Designing a Minibinder Against DivK

A lone phenylalanine, the only aromatic residue at the site, sits in a loop of the polar-differentiation response regulator DivK from Myxococcota. Nearby, this target's helices present a mixture of aliphatic and charged side chains.

Target sequence: MDEPRPVLCVEDNDANFALIQLVLESTSLWKVARAIDVDDARLALEERRPDVILLDLDLPGISGLELARELKSSQRWREIPIVVVSASVMQQEHAQAREAGCEFFIEKPFDIEALRALVARAVEAPR

Starting minibinder, 76 residues: PSDAERMKEYKEEANKILKKAQKILKQAIKEGDQKKTDFAQMAVDAAKQLKRRKGNVDLAEDMLDLLIRLYKMAAQ

Predicted structure:
């Protein structure tokens, strides 16, 4: 493992981001970059292509669901797997994200082992 | 030490941190400190996950390290 693989985490809550970063970077497999909203995520994507995006749907301003739709409709970005991070009460947004083409979902609060396994599975899934 | 002895030690440390994190959580909620509340709640959740673990002692050690880091963030 000479180079950790890039992860983009779109998350406005400092504690949620800190947990995600600690859990993933502790394996030495991943390097986690942060975007705090959809506009920040668009800039981060232009700077460095991630191998996986962790996307909180509950973002300030523009909805994370809108970013998910944008990414999955783009020839440039649609191959990047998206792991949707959500609170348990947002069943409607889960269905909408699934319709947009998102295949991987994790509910907060995270099971630490499940988060590691899901990110690895998302990156390794066939395109 | 044996894997069983290591697991017991890690769970005992997790329980000690759980009790401290619960005290911080209670106080942070009372004070309306949302950032401290969030970190304390995560430390509580991580401690409970470690206490329930039944195998993979090396993962348990990693979980304890994460728990300690979350607790320190809550205690700041």
């Amino acid at each position: 493992m000479d180079e950790p693989r890039p992860v983009l985490c779109v998350e406005d809550n400092d504690a949620n981001f800190a947990l995600i970063q600690l859990v993933l970077e502790s394996t030495s497999l991943w390097k986690v970059a942060r975007a705090i909203d959809v506009d920040d995520a668009r800039l981060a994507l232009e700077e460095r292509r991630p191998d996986v995006i962790l996307l909180d749907l509950d973002l300030p301003g523009i909805s994370g669901l809108e970013l998910a739709r944008e990414l999955k409709s783009s020839q440039r970005w649609r191959e990047i797997p998206i792991v949707v991070v959500s609170a348990s009460v947002m069943q409607q947004e889960h269905a909408q994200a699934r319709e947009a083409g998102c295949e991987f979902f994790i509910e907060k609060p995270f099971d630490i082992e499940a988060l590691r396994a899901l990110v690895a599975r998302a990156v390794e899934a066939p395109r | 030490p044996s894997d069983a002895e290591r697991m017991k030690e890690y769970k005992e440390e997790a329980n000690k941190i759980l009790k401290k994190a619960q005290k911080i959580l209670k106080q942070a909620i009372k004070e309306g400190d949302q950032k401290k509340t969030d970190f304390a709640q995560m430390a509580v959740d991580a401690a409970k996950q470690l206490k329930r673990r039944k195998g993979n002692v090396d993962l348990a050690e990693d979980m304890l390290d994460l728990l300690i880091r979350l607790y320190k963030m809550a205690a700041q």

All structures and outcomes here are computed, so every verdict rests on a prediction and none on an assay. Each trial mutates the baseline, meaning the best binder so far, and its mutations carry forward only if the variant ranks higher.

Problem 1. Is p.Met42Ala bad news for binding?

Solution. No, good news: predicted binding rises sharply. Met42, on binder helix 2, rests against target Ala15, Asn16 and Leu19. Alanine keeps no lasting contact, but binder Phe39 gains packing against target Asp14. Removing bulk probably lets the helix settle more comfortably. This variant becomes the baseline.

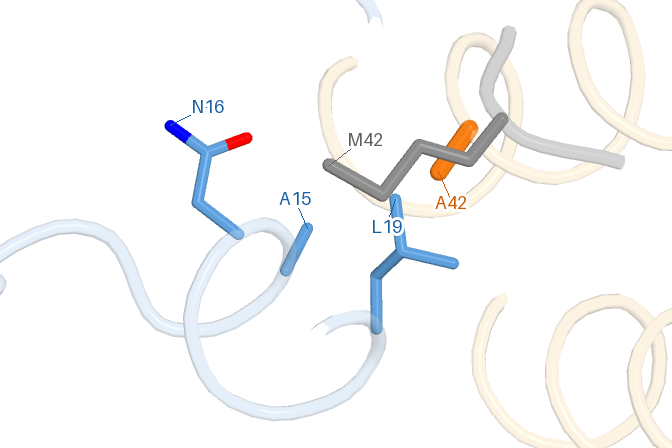
The p.Met42Ala site, with the old side chain in gray, the new one in orange, and target Ala15, Asn16 and Leu19 in blue. Only one of the repeated predictions is pictured each time, with dashes for its possible hydrogen bonds; some don't hold up in repeat predictions, and the text doesn't count them.

Problem 2. Is binding diminished in the p.Asp38Asn variant?

Solution. Yes, predicted binding is greatly diminished. Asp38, on binder helix 2, hydrogen-bonds to target Asn13, and with asparagine the binder has no reliable placement. The two side chains are nearly the same size, which suggests that the charged carboxylate, a stronger hydrogen-bond acceptor, matters here.

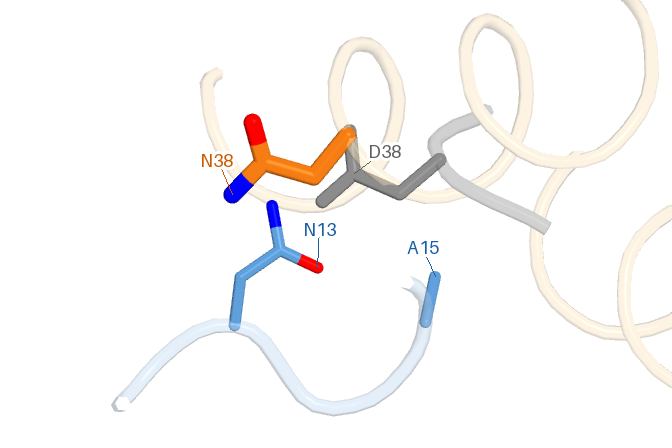
The p.Asp38Asn mutation beside target Asn13 and Ala15.

Problem 3. Is it true that p.Phe39Leu leaves binding unaffected?

Solution. No, binding is expected to drop steeply. Phe39, on binder helix 2, covers target Asp14, Ala15 and Ala18. Leucine reaches only Ala15, and binder Leu66 loses touch with target Ile112. A broad ring seems better suited to lying over these small alanines than a branched chain.

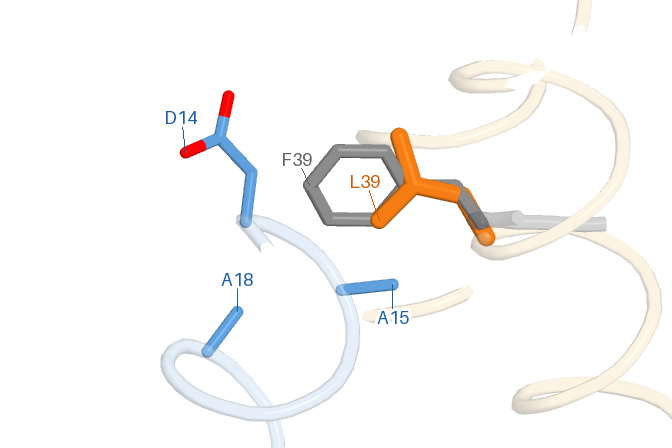
The p.Phe39Leu mutation with target Asp14, Ala15 and Ala18.

Problem 4. Is the variant with p.Phe39Tyr and p.Arg69Trp worse at binding than the baseline?

Solution. Yes, it is predicted to be far worse. Binder Tyr39 hydrogen-bonds to target Asp14 and keeps Ala15 but leaves Ala18. On binder helix 3, Trp69 only grazes target Ala18, whereas arginine lies against Leu22. The binder shifts, gaining contacts that include a salt bridge from its Arg52 to target Asp111, while its Lys35 and Asp38 lose their bonds to target Asp14 and Asn13. This trial alone cannot divide the blame.

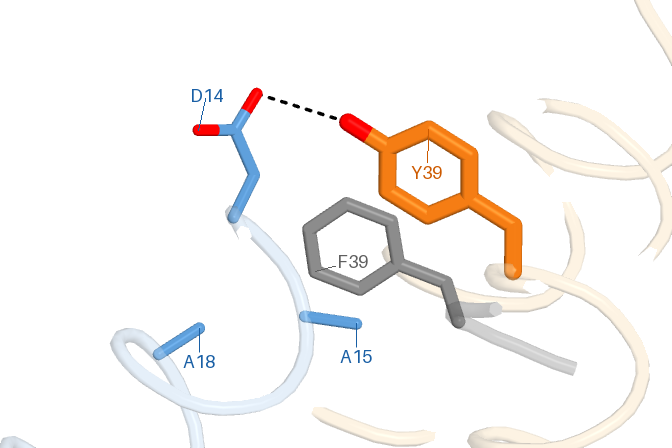
The p.Phe39Tyr mutation with target Asp14, Ala15 and Ala18.

Problem 5. Where does the p.Ala75Ile variant land relative to the baseline?

Solution. Above it in predicted binding. Position 75, near the end of binder helix 3, makes no persistent contact with the target as either alanine or isoleucine, so the contacts do not explain the gain. Ile75 joins Ala42 in the baseline.

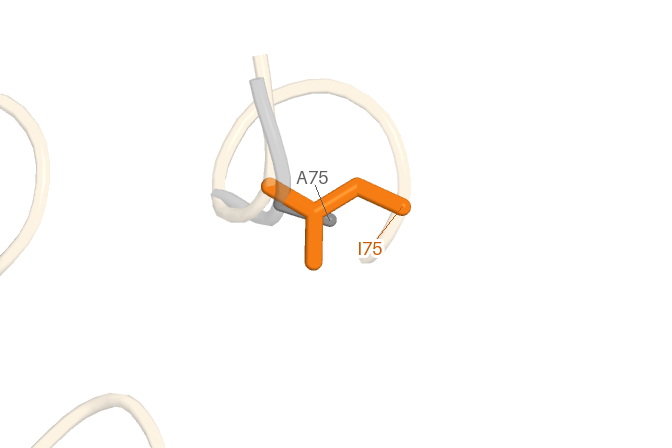
The p.Ala75Ile mutation, with no target residue near enough to draw.

Problem 6. How is binding affected by p.Arg69Trp alone?

Solution. Very negatively, in the prediction. Binder residue 69 trades target Leu22 for Ala18, which binder Phe39 no longer touches. Farther off, binder Leu59 leaves target Glu113, and binder Asp62 loses its salt bridge to target Arg116. The bulky indole may compete with Phe39 for room and unsettle helix 3.

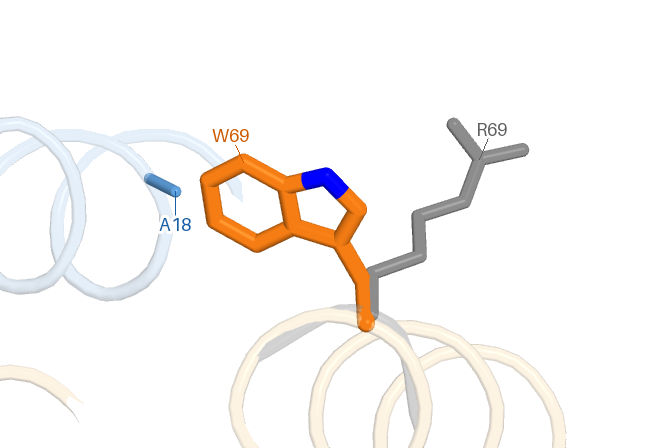
The p.Arg69Trp mutation near target Ala18, with the old binder laid onto the new pose.

Problem 7. Is pairing p.Gln49Leu with p.Arg69Trp bad news for binding?

Solution. Yes, modelled binding suffers badly, and no dependable pose emerges. Gln49, on binder helix 2, hydrogen-bonds to the backbone of target Phe110 and Ile112, which a leucine side chain cannot do. However, replacing binder Arg69 with tryptophan is already harmful alone, so leucine's share is unknown.

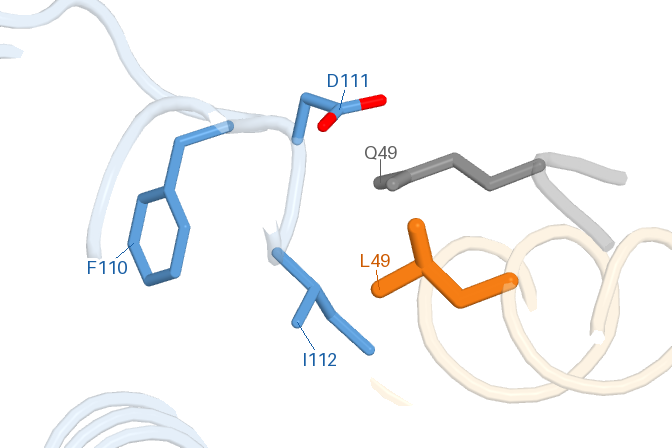
The p.Gln49Leu mutation beside target Phe110, Asp111 and Ile112.

Problem 8. Is binding diminished in the p.Phe39Met variant?

Solution. Yes, computed binding is much diminished. Binder Met39 still meets target Ala15 and Ala18 but gives up the ring's contact with Asp14. As with leucine, being hydrophobic is apparently not enough, and a flexible chain may be a poor substitute for a flat, rigid face.

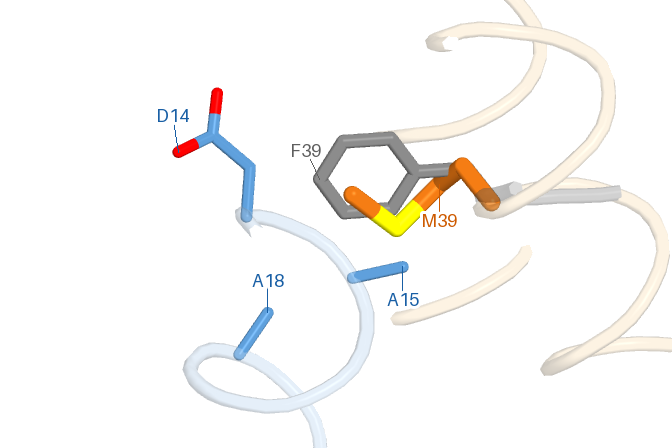
The p.Phe39Met mutation with target Asp14, Ala15 and Ala18.

Problem 9. Is it true that p.Lys35His leaves binding unaffected?

Solution. No, binding is predicted to drop. Lys35, on binder helix 2, forms a salt bridge with target Asp14, which histidine merely brushes. Being shorter and mostly neutral, histidine probably lacks both the reach and the charge for this pairing.

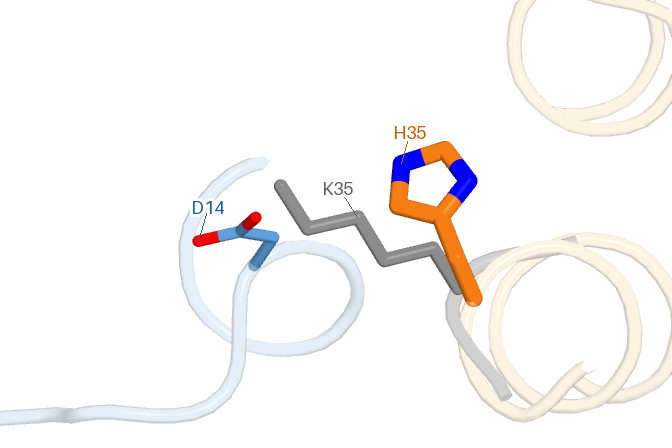
The p.Lys35His mutation beside target Asp14.

Problem 10. Is the p.Leu59Tyr variant worse at binding than the baseline?

Solution. Yes, far worse as modelled. Leu59, on binder helix 3, sits against target Glu113, whereas tyrosine only skims Glu113 and Arg116. The salt bridge from binder Asp62 to target Arg116 disappears, as does the packing of binder Met63 against target Ile112. The larger ring seems to fit poorly and disturb its neighbours.

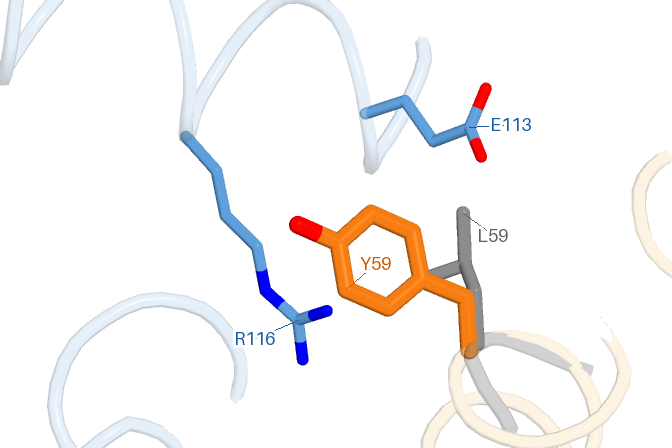
The p.Leu59Tyr mutation with target Glu113 and Arg116.

Problem 11. Where does the variant with p.Lys35Asp and p.Leu70Trp land relative to the baseline?

Solution. Far below it in predicted binding, with its position on the target uncertain. In the baseline, binder Lys35 pairs with target Asp14, and Leu70 on binder helix 3 nestles against target Leu19 and Leu22. Aspartate could repel Asp14 and tryptophan could crowd the leucines, but neither effect is isolated.

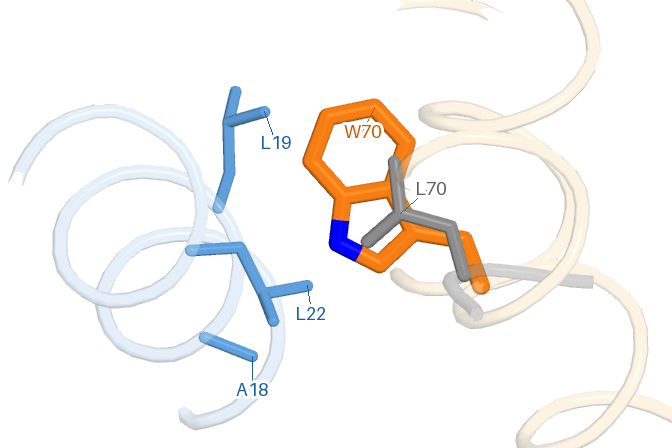
The p.Leu70Trp mutation near target Ala18, Leu19 and Leu22, with the variant laid onto the earlier design's pose.

Problem 12. How is binding affected by p.Asp62Glu?

Solution. Negatively, and the predicted loss is large. Glu62, on binder helix 3, keeps the salt bridge to target Arg116. Yet binder Gln49 loses its packing against target Asp111 and Ile112, along with its hydrogen bond to the Ile112 backbone. Accommodating an extra methylene may push the binder away from that stretch, so even a conservative mutation can cost contacts elsewhere.

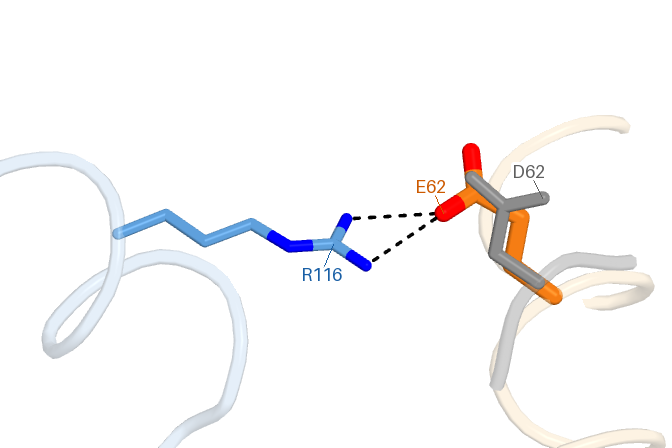
The p.Asp62Glu mutation beside target Arg116.

Problem 13. Is p.Arg69Ser bad news for binding?

Solution. Yes, predicted binding suffers heavily. Binder Arg69 leans on target Leu22, which serine scarcely reaches. Although arginine is charged at its tip, its long hydrocarbon stem can cover a leucine, and that cover is probably what serine lacks.

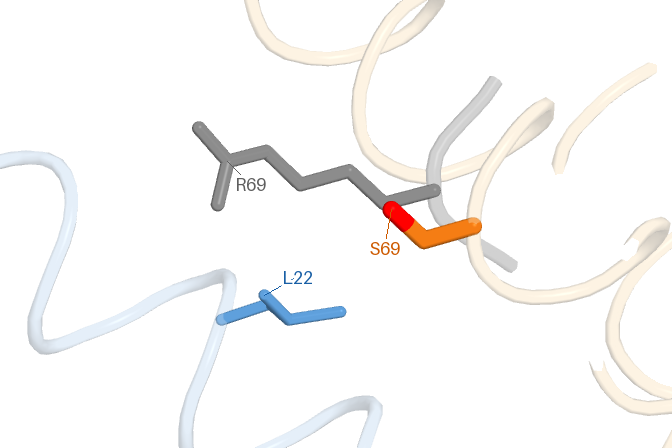
The p.Arg69Ser mutation beside target Leu22.

Problem 14. Is binding diminished in the variant with p.Asp45Trp and p.Leu66Phe?

Solution. Yes, severely so in the prediction, which yields no trustworthy arrangement of the complex. In the baseline, Asp45 on binder helix 2 touches target Pro109, while Leu66 on helix 3 fits among target Leu19, Leu22 and Val23. Both mutations add aromatic bulk where room may be scarce, and either could be responsible.

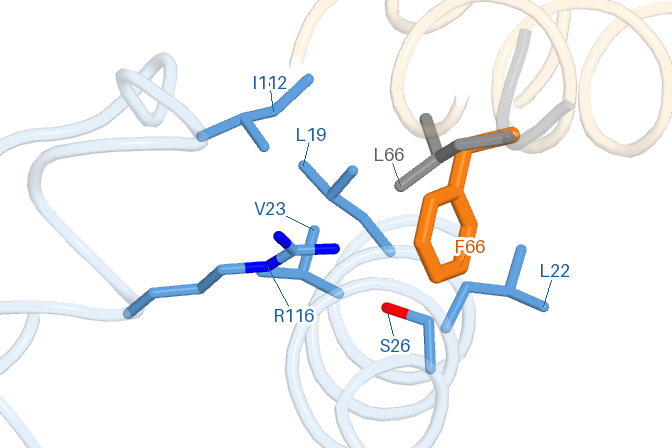
The p.Leu66Phe mutation among target Leu19, Leu22, Val23, Ser26, Ile112 and Arg116, with the variant laid onto the earlier design's pose.

Problem 15. Is it true that p.Asp38Ser with p.Met73Leu leaves binding unaffected?

Solution. No, computed binding falls a long way. Binder Ser38 hardly touches target Asn13 and Ala15, and aspartate's hydrogen bond is gone. On binder helix 3, Leu73 exchanges methionine's packing against target Ala18 for glancing contact with Ala18 and Leu22. Both replacements may be too short, though their effects cannot be separated.

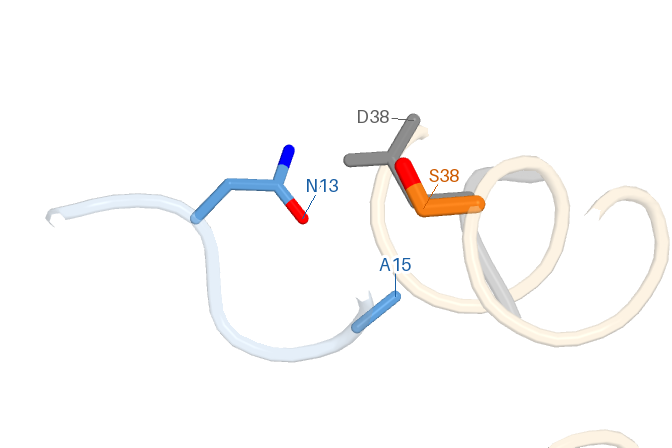
The p.Asp38Ser mutation with target Asn13 and Ala15.

Problem 16. Is the p.Gln49Met variant worse at binding than the baseline?

Solution. Yes, it is predicted to be much worse, and its docking is unresolved. Methionine resembles binder Gln49 in size but lacks the amide that bonds to the backbone of target Phe110 and Ile112. Exposed backbone groups likely need a polar partner in return for the water they lose.

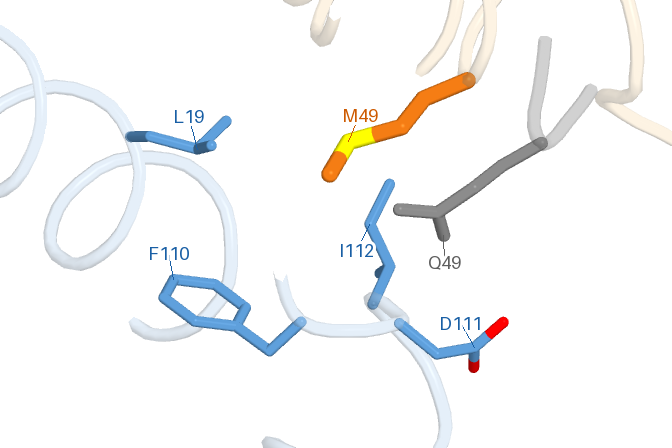
The p.Gln49Met mutation with target Leu19, Phe110, Asp111 and Ile112.

Problem 17. Where does the variant with p.Asp38Glu and p.Asp62Asn land relative to the baseline?

Solution. Far below it in modelled binding, without a convincing fit to the target. One mutation lengthens the binder's partner for target Asn13, and the other neutralizes its partner for target Arg116. Length may matter at the first site and charge at the second, but the pair cannot establish either.

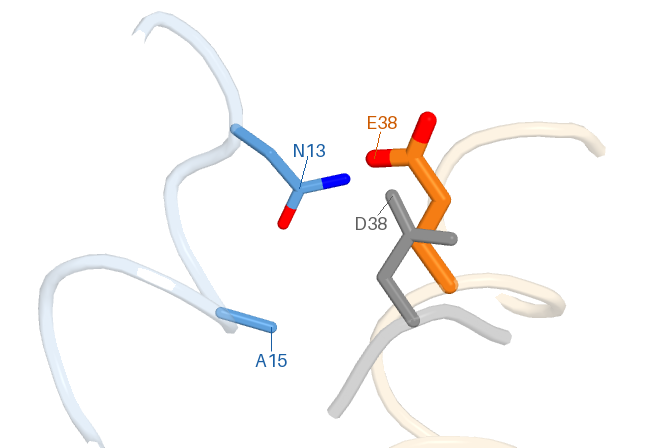
The p.Asp38Glu mutation with target Asn13 and Ala15.

Problem 18. How is binding affected by p.Arg69Lys together with p.Tyr71Phe?

Solution. Positively, according to the prediction. Binder Lys69 lies against target Leu22 as arginine does, consistent with a need for a long, slender side chain. Position 71, also on binder helix 3, has no sustained target contact before or after. The contacts do not explain the gain, and neither mutation can claim it alone. Both enter the baseline.

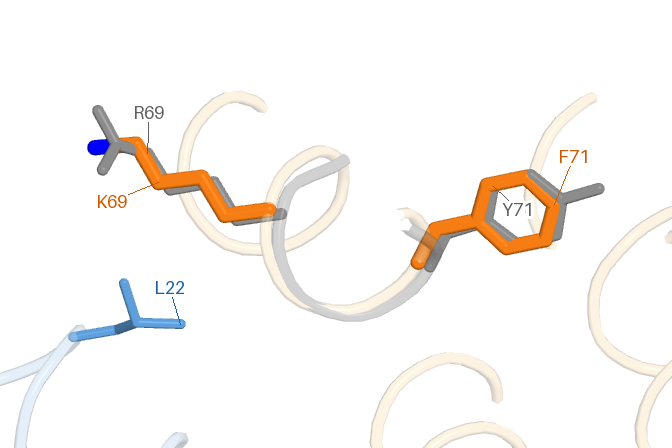
The p.Arg69Lys and p.Tyr71Phe mutations, shown with target Leu22.

The best design overall carries p.Met42Ala, p.Arg69Lys, p.Tyr71Phe and p.Ala75Ile. It ranks far above the start in predicted binding, and its interface is modelled with confidence.

Final sequence: PSDAERMKEYKEEANKILKKAQKILKQAIKEGDQKKTDFAQAAVDAAKQLKRRKGNVDLAEDMLDLLIKLFKMAIQ

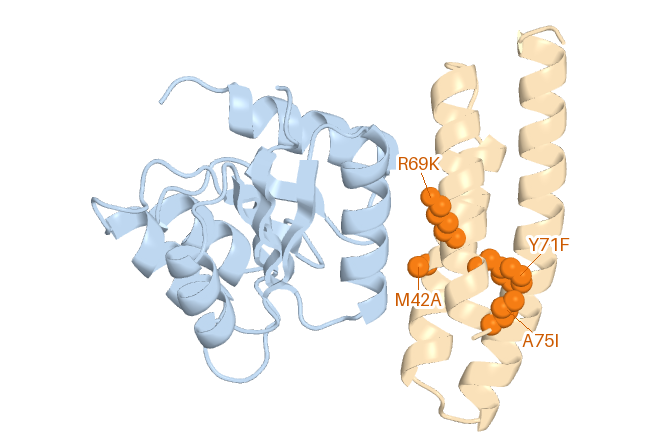
The whole final complex, with the target in pale blue, the binder in pale orange and the side chains that differ from the start as orange spheres.

Against DivK, the predictions favor a closely fitted hydrophobic centre. Binder Leu66 and Leu70 cover the target patch around Leu19 and Leu22, binder Met63 meets target Ile112, and binder Met73 meets target Ala18. Binder position 39 does best with phenylalanine over target Asp14, Ala15 and Ala18, position 42 with a small residue, and position 69 with a long, slim one such as lysine.

Around that centre, they favor polar partners of matching length and charge: binder Lys35 for target Asp14, binder Asp38 for target Asn13, binder Gln49 for the backbone of target Phe110 and Ile112, and binder Asp62 for target Arg116. Target Glu113 takes packing from binder Leu59 and a salt bridge from binder Arg53, which no trial varies.

On the binder, the predictions advise against methionine at 42, tyrosine at 59, tryptophan or serine at 69, and a hydrophobic replacement for Gln49. They also call for caution with seemingly gentle swaps, since asparagine at 38 and glutamate at 62 each carry a large predicted cost.